The target is elongation factor 1-beta from Candidatus Pacearchaeota, and the sequence shown may be one domain of it: MIIAQLKVMPSSPEDDLTKIESNVTKKLEELEAKLHKNERQPIAFGLNALIFTILWPDKRSLDIVEEEIAKIDNVQSAEIIDARRAVG
The starting binder is a nanobody (VHH), with both chains numbered straight along the sequence: EVQLVESGGGLVQTGGSLRLSCTASGSNYKVIVEGWYRQVPGTQYELVAGIFKTGLILYEDSVKGRFTISRDNAKNTLYLQMNSLKPEDTGMYYCAGIFRGVPGVSWGQGTQVTVSS

Co-folded model of the target and the binder:
Amino acid sequence: MIIAQLKVMPSSPEDDLTKIESNVTKKLEELEAKLHKNERQPIAFGLNALIFTILWPDKRSLDIVEEEIAKIDNVQSAEIIDARRAVG
Amino acid sequence: EVQLVESGGGLVQTGGSLRLSCTASGSNYKVIVEGWYRQVPGTQYELVAGIFKTGLILYEDSVKGRFTISRDNAKNTLYLQMNSLKPEDTGMYYCAGIFRGVPGVSWGQGTQVTVSS
């Protein structure tokens, strides 16, 4: 298992963060990622990064997570910023 | 990595104008938002203006109507036109940006703006 952090940047400071979080969480569940936690991190210009900590299978590429989450409405970018092997 | 370089600061009388420029350079990057922060002596850093890739523009309340942010994409240059300057606008002005694929906020080194009475 891999513990990964997904950083999601909203398109605008006006976007509804709760709605984005809900949509990302639903997509993560569809991809069979196990959501450990999510946090909001103020950055600049009124934007908050949304940080999702997930458990992910060793054999599957994390690229699919970035690709599918980036398709969600009001998501400017989705990037895996940290990935570590979990003790399993 | 993105490097931001400001220019155009200086000394100006109350009621005067200045135009700040910020040129971004670096390898293959995409803008999410670019803008200007300032630090007025004795205060924390504050947002002055920002322009998003989406076209959304933000201004701090005290500069609305006096300052105009714009971007020339061909020159990869961000501008801040500052009109009707007041002594309260005195401070160090920083170009800043958030870029896809670049960690955190990228900051310039700053340019001093001094508005005399």
Every structure here is modelled, and every verdict of stronger or weaker comes from computed interface predictions, not from measured affinities.

The first step joins two mutations in the binder's CDR3, A96→Y + R100→T. Predicted binding is far weaker, so the starting design stays the current lead. In that design, A96 sits against the target's F45 and R100 lies along S77. With both changes made, the model no longer places either residue reliably, so there are no new contacts to read. A bulky ring at 96 may crowd the F45 site, and T100 gives up a long, charged side chain, but the pair can't be separated.

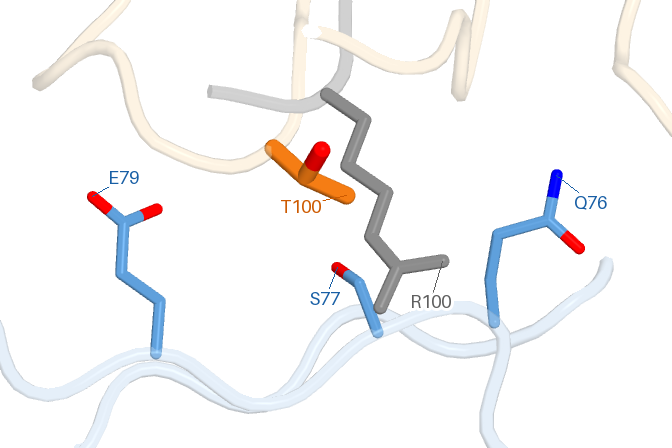
Close-up of R100→T near target residues Q76, S77 and E79, with the old side chain gray, the new one orange and the target's residues blue. In every panel, a dashed line is a polar contact in that particular model; some don't hold up in repeat predictions, and the text doesn't count them.

The second step is a single CDR2 mutation, T54→I. It is predicted to be beneficial, and I54 enters the current lead. T54 only grazes S11 in a target loop, whereas I54 rests against both S11 and S12, and the neighboring F52 also picks up contact with S12. The likely reason is size: isoleucine is larger and more hydrophobic than threonine, so it can cover more of this loop.

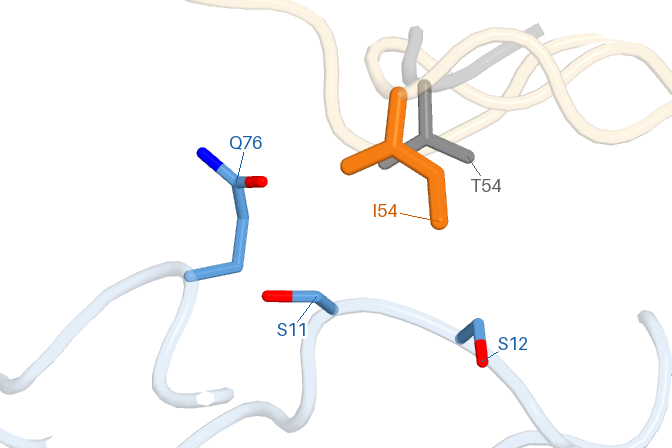
T54→I beside target residues S11, S12 and Q76.

The third step changes G104→Q in CDR3. It is predicted to be neutral, and the current lead keeps G104. Neither glycine nor glutamine holds a steady contact with the target here. The one gain is next door, where the backbone of P103 forms a hydrogen bond to the target's K7. A side chain that finds no partner would be expected to change little, which fits the result.

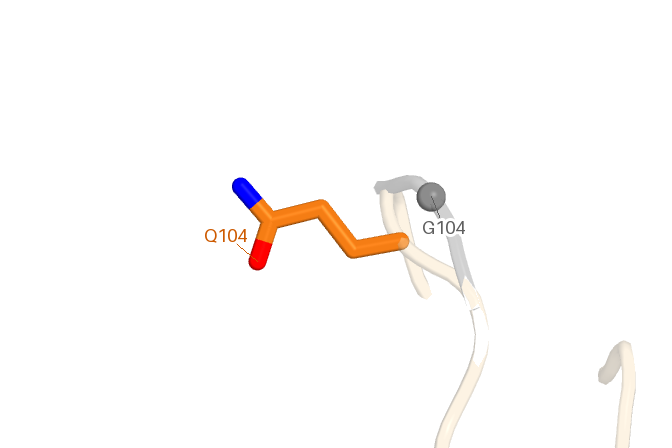
G104→Q in CDR3, with no target residue close enough to be drawn.

The fourth step returns to CDR2 with I54→Y. The variant scores below the current lead, which keeps I54. Y54 makes a hydrogen bond to S12 and stays in contact with it, but contact with S11 is gone. Other binder residues lose ground too: I32 leaves M9, F52 leaves S12 and I98 leaves A44. One new polar bond apparently doesn't repay those losses, perhaps because the larger ring fits less easily.

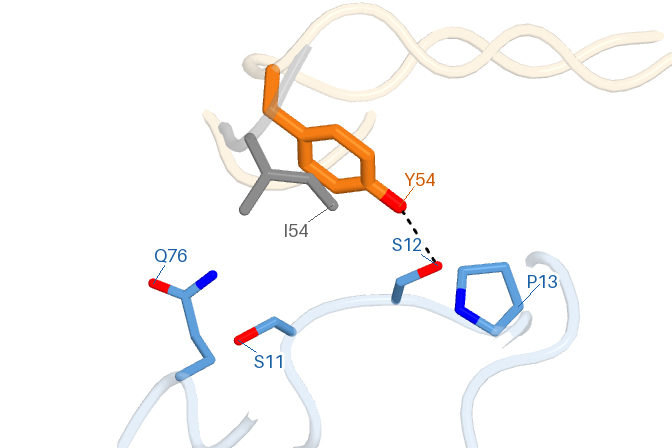
I54→Y near target residues S11, S12, P13 and Q76.

The fifth step pairs a CDR1 mutation with one in CDR2, V33→Y + L56→Y. Together they are expected to hurt badly, and the current lead stands. Y33 actually reaches more of the target than V33 did, touching M9, F45, L47 and Q76 and bonding to the backbone of P10. Y56 gives up P13 for S12 and a hydrogen bond to E14. Meanwhile A96 loses F45, I98 loses A44 and I54 loses S11. Two bulky rings may push neighbors out of place, though the blame can't be divided between them.

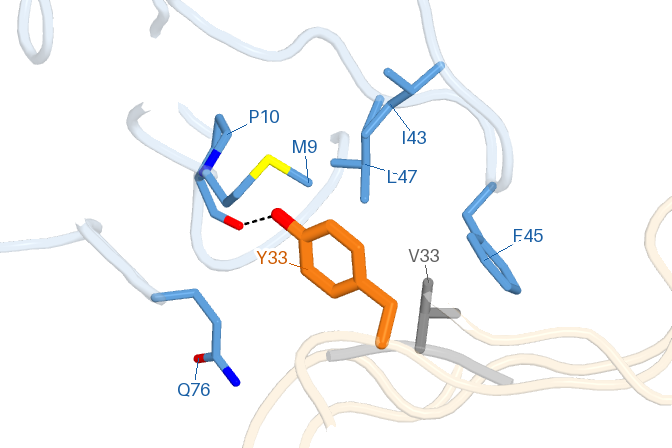
V33→Y among target residues M9, P10, I43, F45, L47 and Q76.

The sixth step is K53→A in CDR2. Predicted binding is stronger, and A53 joins the current lead. The contacts don't explain this: lysine and alanine both just brush the target's Q76, and I98 even loses its contact with A44. One possibility is that a long, charged side chain brings little benefit where it has so slight a partner, so trimming it costs nothing.

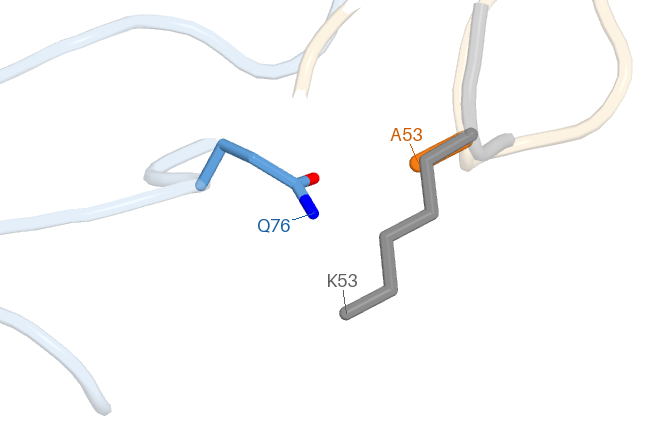
K53→A beside target residue Q76.

The seventh step combines F52→L in CDR2 with V102→L in CDR3. The result is a large predicted loss, and the current lead is unchanged. F52 spans S12, P13, F45 and L47 on the target, while L52 keeps only P13. L102 stays as V102 was, at the edge of K7. Elsewhere V33 gains the target's L47, but L56 loses P13 and I98 loses M9. Leucine has no aromatic ring to spread over this patch, a plausible reason for the drop, though V102→L may contribute.

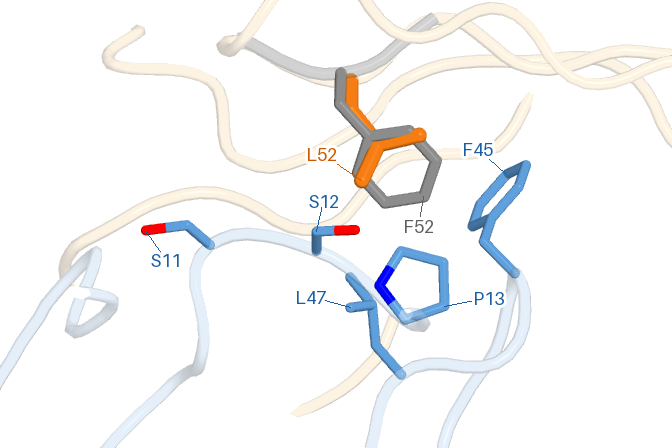
F52→L over target residues S11, S12, P13, F45 and L47.

The eighth step joins G35→I in CDR1 and L56→H in CDR2. Scores fall far below those of the current lead, which carries on without either mutation. G35 lies just within reach of F45, and L56 sits on P13 and E14. In the variant neither new side chain can be placed with confidence. Isoleucine adds bulk where glycine had none, and histidine is more polar than leucine. Either could be at fault, and this pair can't say which.

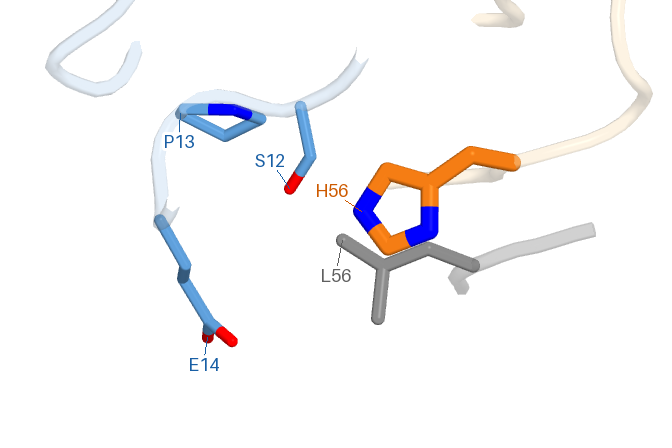
L56→H near target residues S12, P13 and E14.

The ninth step is G50→Q in CDR2. Predicted binding is weaker, and G50 remains in the current lead. Locally the change looks like an improvement: G50 hardly meets F45, whereas Q50 lies against it and bonds to its backbone. But F52 loses its own contact with F45, and L56 loses P13. The added side chain probably takes space that F52 was using, trading an aromatic contact for a polar one.

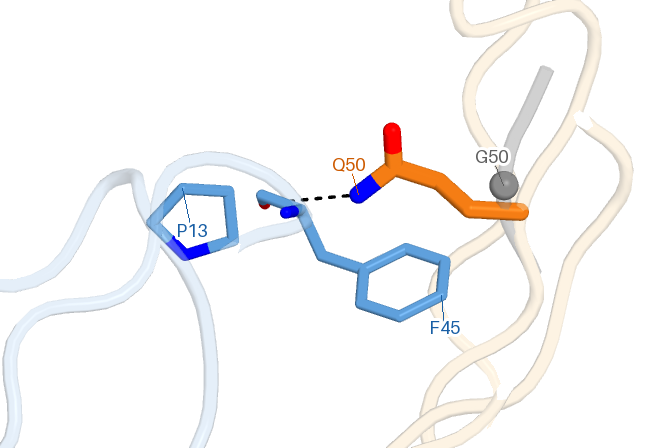
G50→Q beside target residues P13 and F45.

The tenth step puts F52→Y in CDR2 together with R100→K in CDR3. The pair is predicted to be beneficial, and both mutations enter the current lead. Y52 stays on P13, F45 and L47 and adds a hydrogen bond to the backbone of F45, though it gives up S12. K100 keeps R100's place on S77. V33 gains the target's L47 and I98 gains A44, while L56 loses P13. Tyrosine keeps the aromatic ring and adds a polar group, and lysine keeps the positive charge. How much each contributes is unknown.

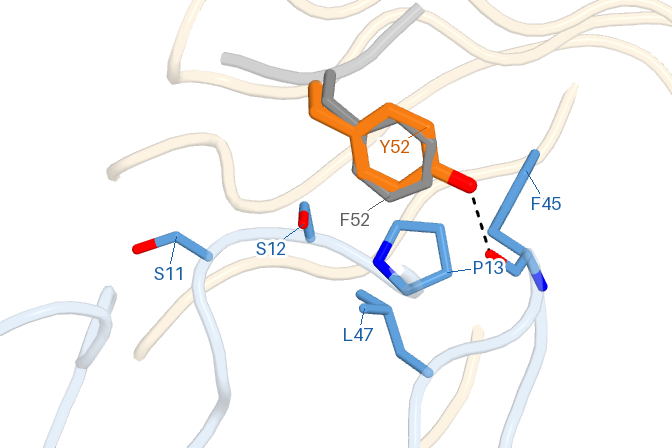
F52→Y among target residues S11, S12, P13, F45 and L47.

The eleventh step brings two aromatic residues into CDR2, G50→Y + I54→W. It is expected to hurt severely, so G50 and I54 stay in the current lead. Before the change, G50 skims F45 and I54 rests on S11. Afterward, the model can't settle either ring against the target. Both replacements are much larger than what they replace, so crowding is a reasonable guess, but the step doesn't show which one matters more.

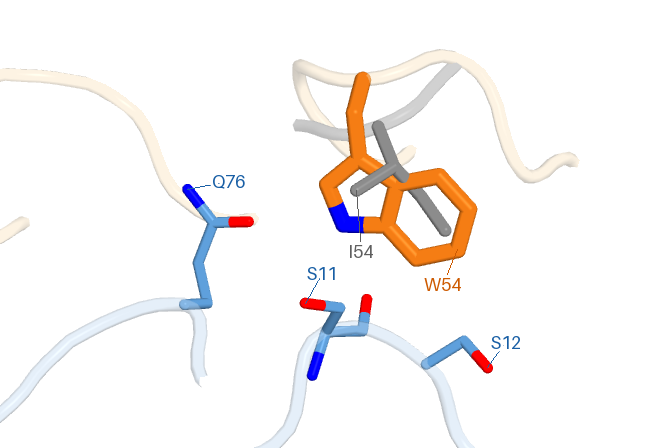
I54→W laid onto the earlier design's pose, near target residues S11, S12 and Q76.

The twelfth step pairs A53→F in CDR2 with G101→A in CDR3. Predicted binding drops sharply, and the current lead is kept. The listed contacts don't show why. F53 rests on Q76, which A53 only brushed, and the backbone of residue 101 still bonds to E79 after the change. The cost may lie in fitting the extra bulk, but neither mutation can be singled out.

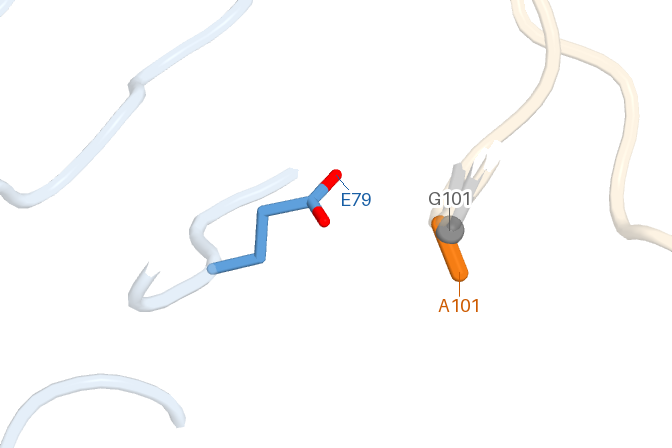
G101→A beside target residue E79.

The thirteenth step is V33→G in CDR1. It is predicted to be strongly deleterious, and V33 stays in the current lead. V33 fills space against F45 and L47 on the target's strand and adjoining loop. G33 has no side chain to do that, and only a faint touch on F45 remains. The lost hydrophobic contact is the simplest explanation.

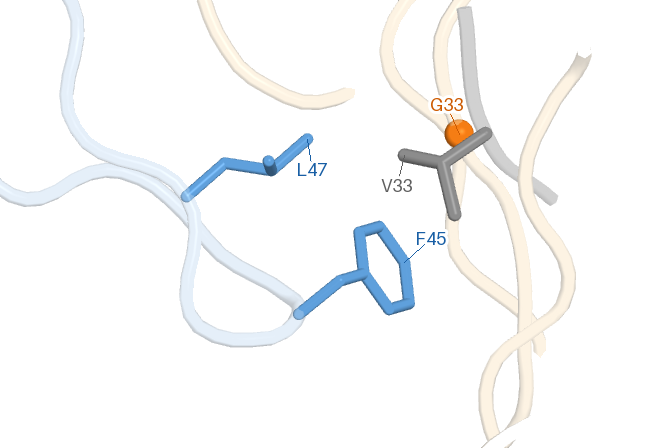
V33→G facing target residues F45 and L47.

The fourteenth step keeps that position hydrophobic with V33→I. There is again a large predicted loss, and the current lead doesn't change. I33 still meets both F45 and L47, so the damage shows up elsewhere, in CDR3: I98 loses M9 and A44, and K100 loses S77. Isoleucine is only slightly larger than valine, yet that may be enough to disturb a tightly filled site.

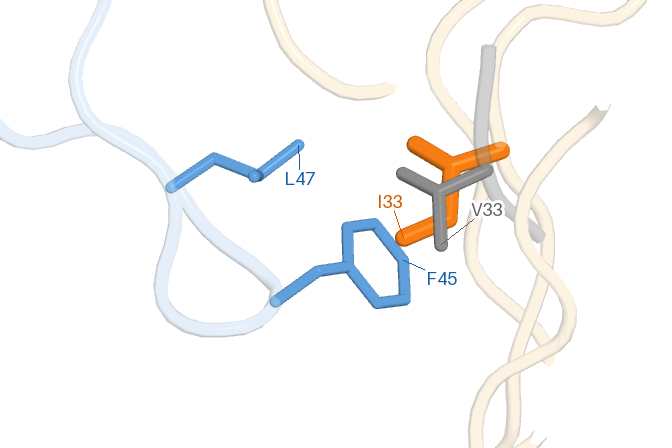
V33→I facing target residues F45 and L47.

The fifteenth step is Y52→H in CDR2. The variant scores far below the current lead, which retains Y52. H52 still touches P13 and L47, but it loses both the contact with F45 and the hydrogen bond to that residue's backbone. L56 regains P13, which evidently isn't enough. Histidine's ring is smaller and more polar than tyrosine's, which may make it a poorer cover for F45.

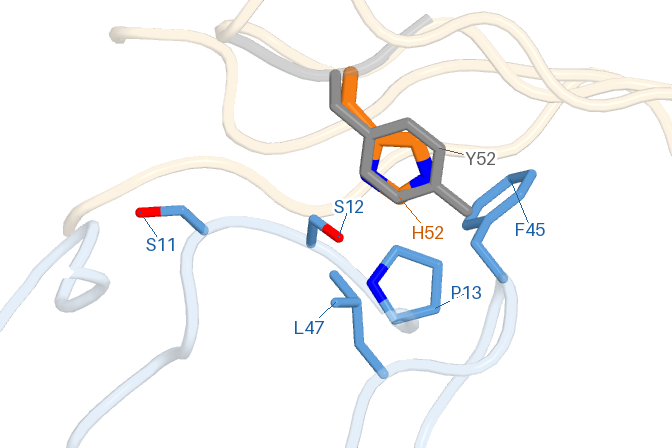
Y52→H near target residues S11, S12, P13, F45 and L47.

The sixteenth step is G35→F in CDR1. Predicted binding is far weaker, and G35 is retained in the current lead. G35 comes only slightly into contact with F45, and the model finds no dependable placement for F35. A large ring replacing a residue with no side chain probably has no room here.

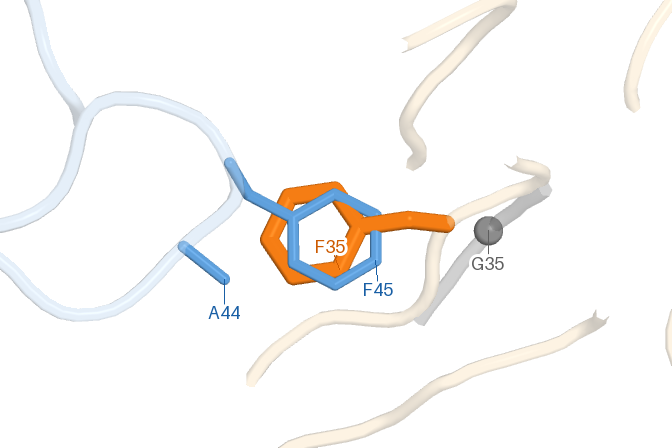
G35→F laid onto the earlier design's pose, near target residues A44 and F45.

The seventeenth step is E34→M in CDR1. It makes no real difference to predicted binding, and the current lead keeps E34. Both side chains sit at the fringe of F45, and the only listed gain is V105 reaching I43. With so little contact before or after, swapping a charged residue for a hydrophobic one seems to matter little.

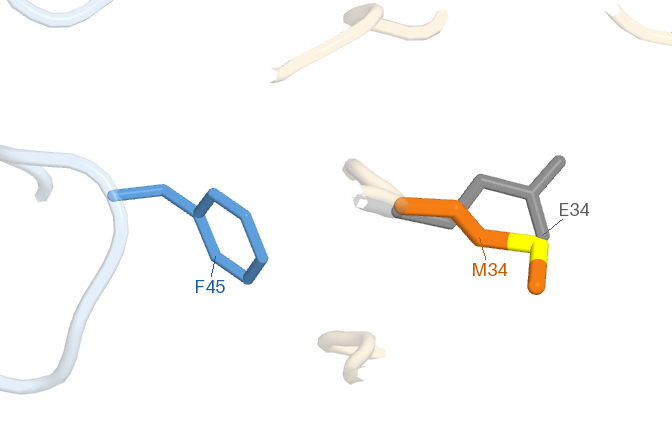
E34→M beside target residue F45.

The eighteenth step brings back I54→Y, now alongside A53, Y52 and K100. It is predicted to be strongly deleterious, and I54 remains. Y54 exchanges S11 for S12. L56 gains P13 and E14, and L58 gains F45, but I32 loses M9, while V33 and Y52 both lose the target's L47. The larger ring seems to shift the interface, and the new contacts at its edge don't make up for those lost nearer the middle.

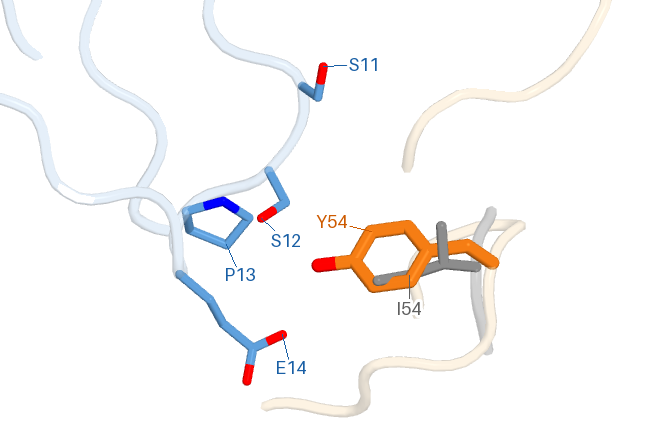
I54→Y with the old binder laid onto the new pose, near target residues S11, S12, P13 and E14.

The overall best design is therefore the current lead, carrying T54→I, K53→A, F52→Y and R100→K, with predicted binding far stronger than the start: EVQLVESGGGLVQTGGSLRLSCTASGSNYKVIVEGWYRQVPGTQYELVAGIYAIGLILYEDSVKGRFTISRDNAKNTLYLQMNSLKPEDTGMYYCAGIFKGVPGVSWGQGTQVTVSS

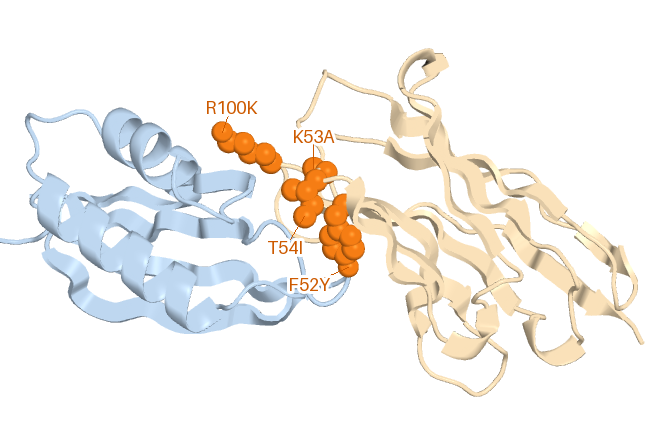
The whole final complex, with the target pale blue, the binder pale orange and the side chains that differ from the start as orange spheres.

What this target wants from a binder, as far as the predictions go, is a close hydrophobic fit around F45, with support from P13 and L47. Position 52 favors a large aromatic side chain. Tyrosine there can also bond to the backbone of F45, although its benefit over phenylalanine was seen only together with R100→K. Histidine is predicted to be much worse, and leucine fared badly in a paired change. Position 33 favors valine: glycine leaves too little, isoleucine upsets neighboring contacts, and tyrosine did poorly in a pair.

Beside this center, position 54 favors isoleucine against the S11 and S12 loop. It is predicted to be better than threonine and, in two different leads, better than tyrosine. Glycine is favored at 50 and 35, where every larger side chain examined came with a predicted loss, though some of those came in pairs. At 53, small alanine is preferred to lysine. At 100, a long, positively charged residue along S77 fits the results, but it was never changed alone.

The predictions advise against adding bulk close to F45, and against counting a new hydrogen bond as a gain before checking what its neighbors lose. Positions 34 and 104 look tolerant of the single changes made there, so they offer little leverage. The evidence at 56, 96, 101 and 102 comes only from paired mutations, so keeping the original residues there is the cautious reading, not a firm rule.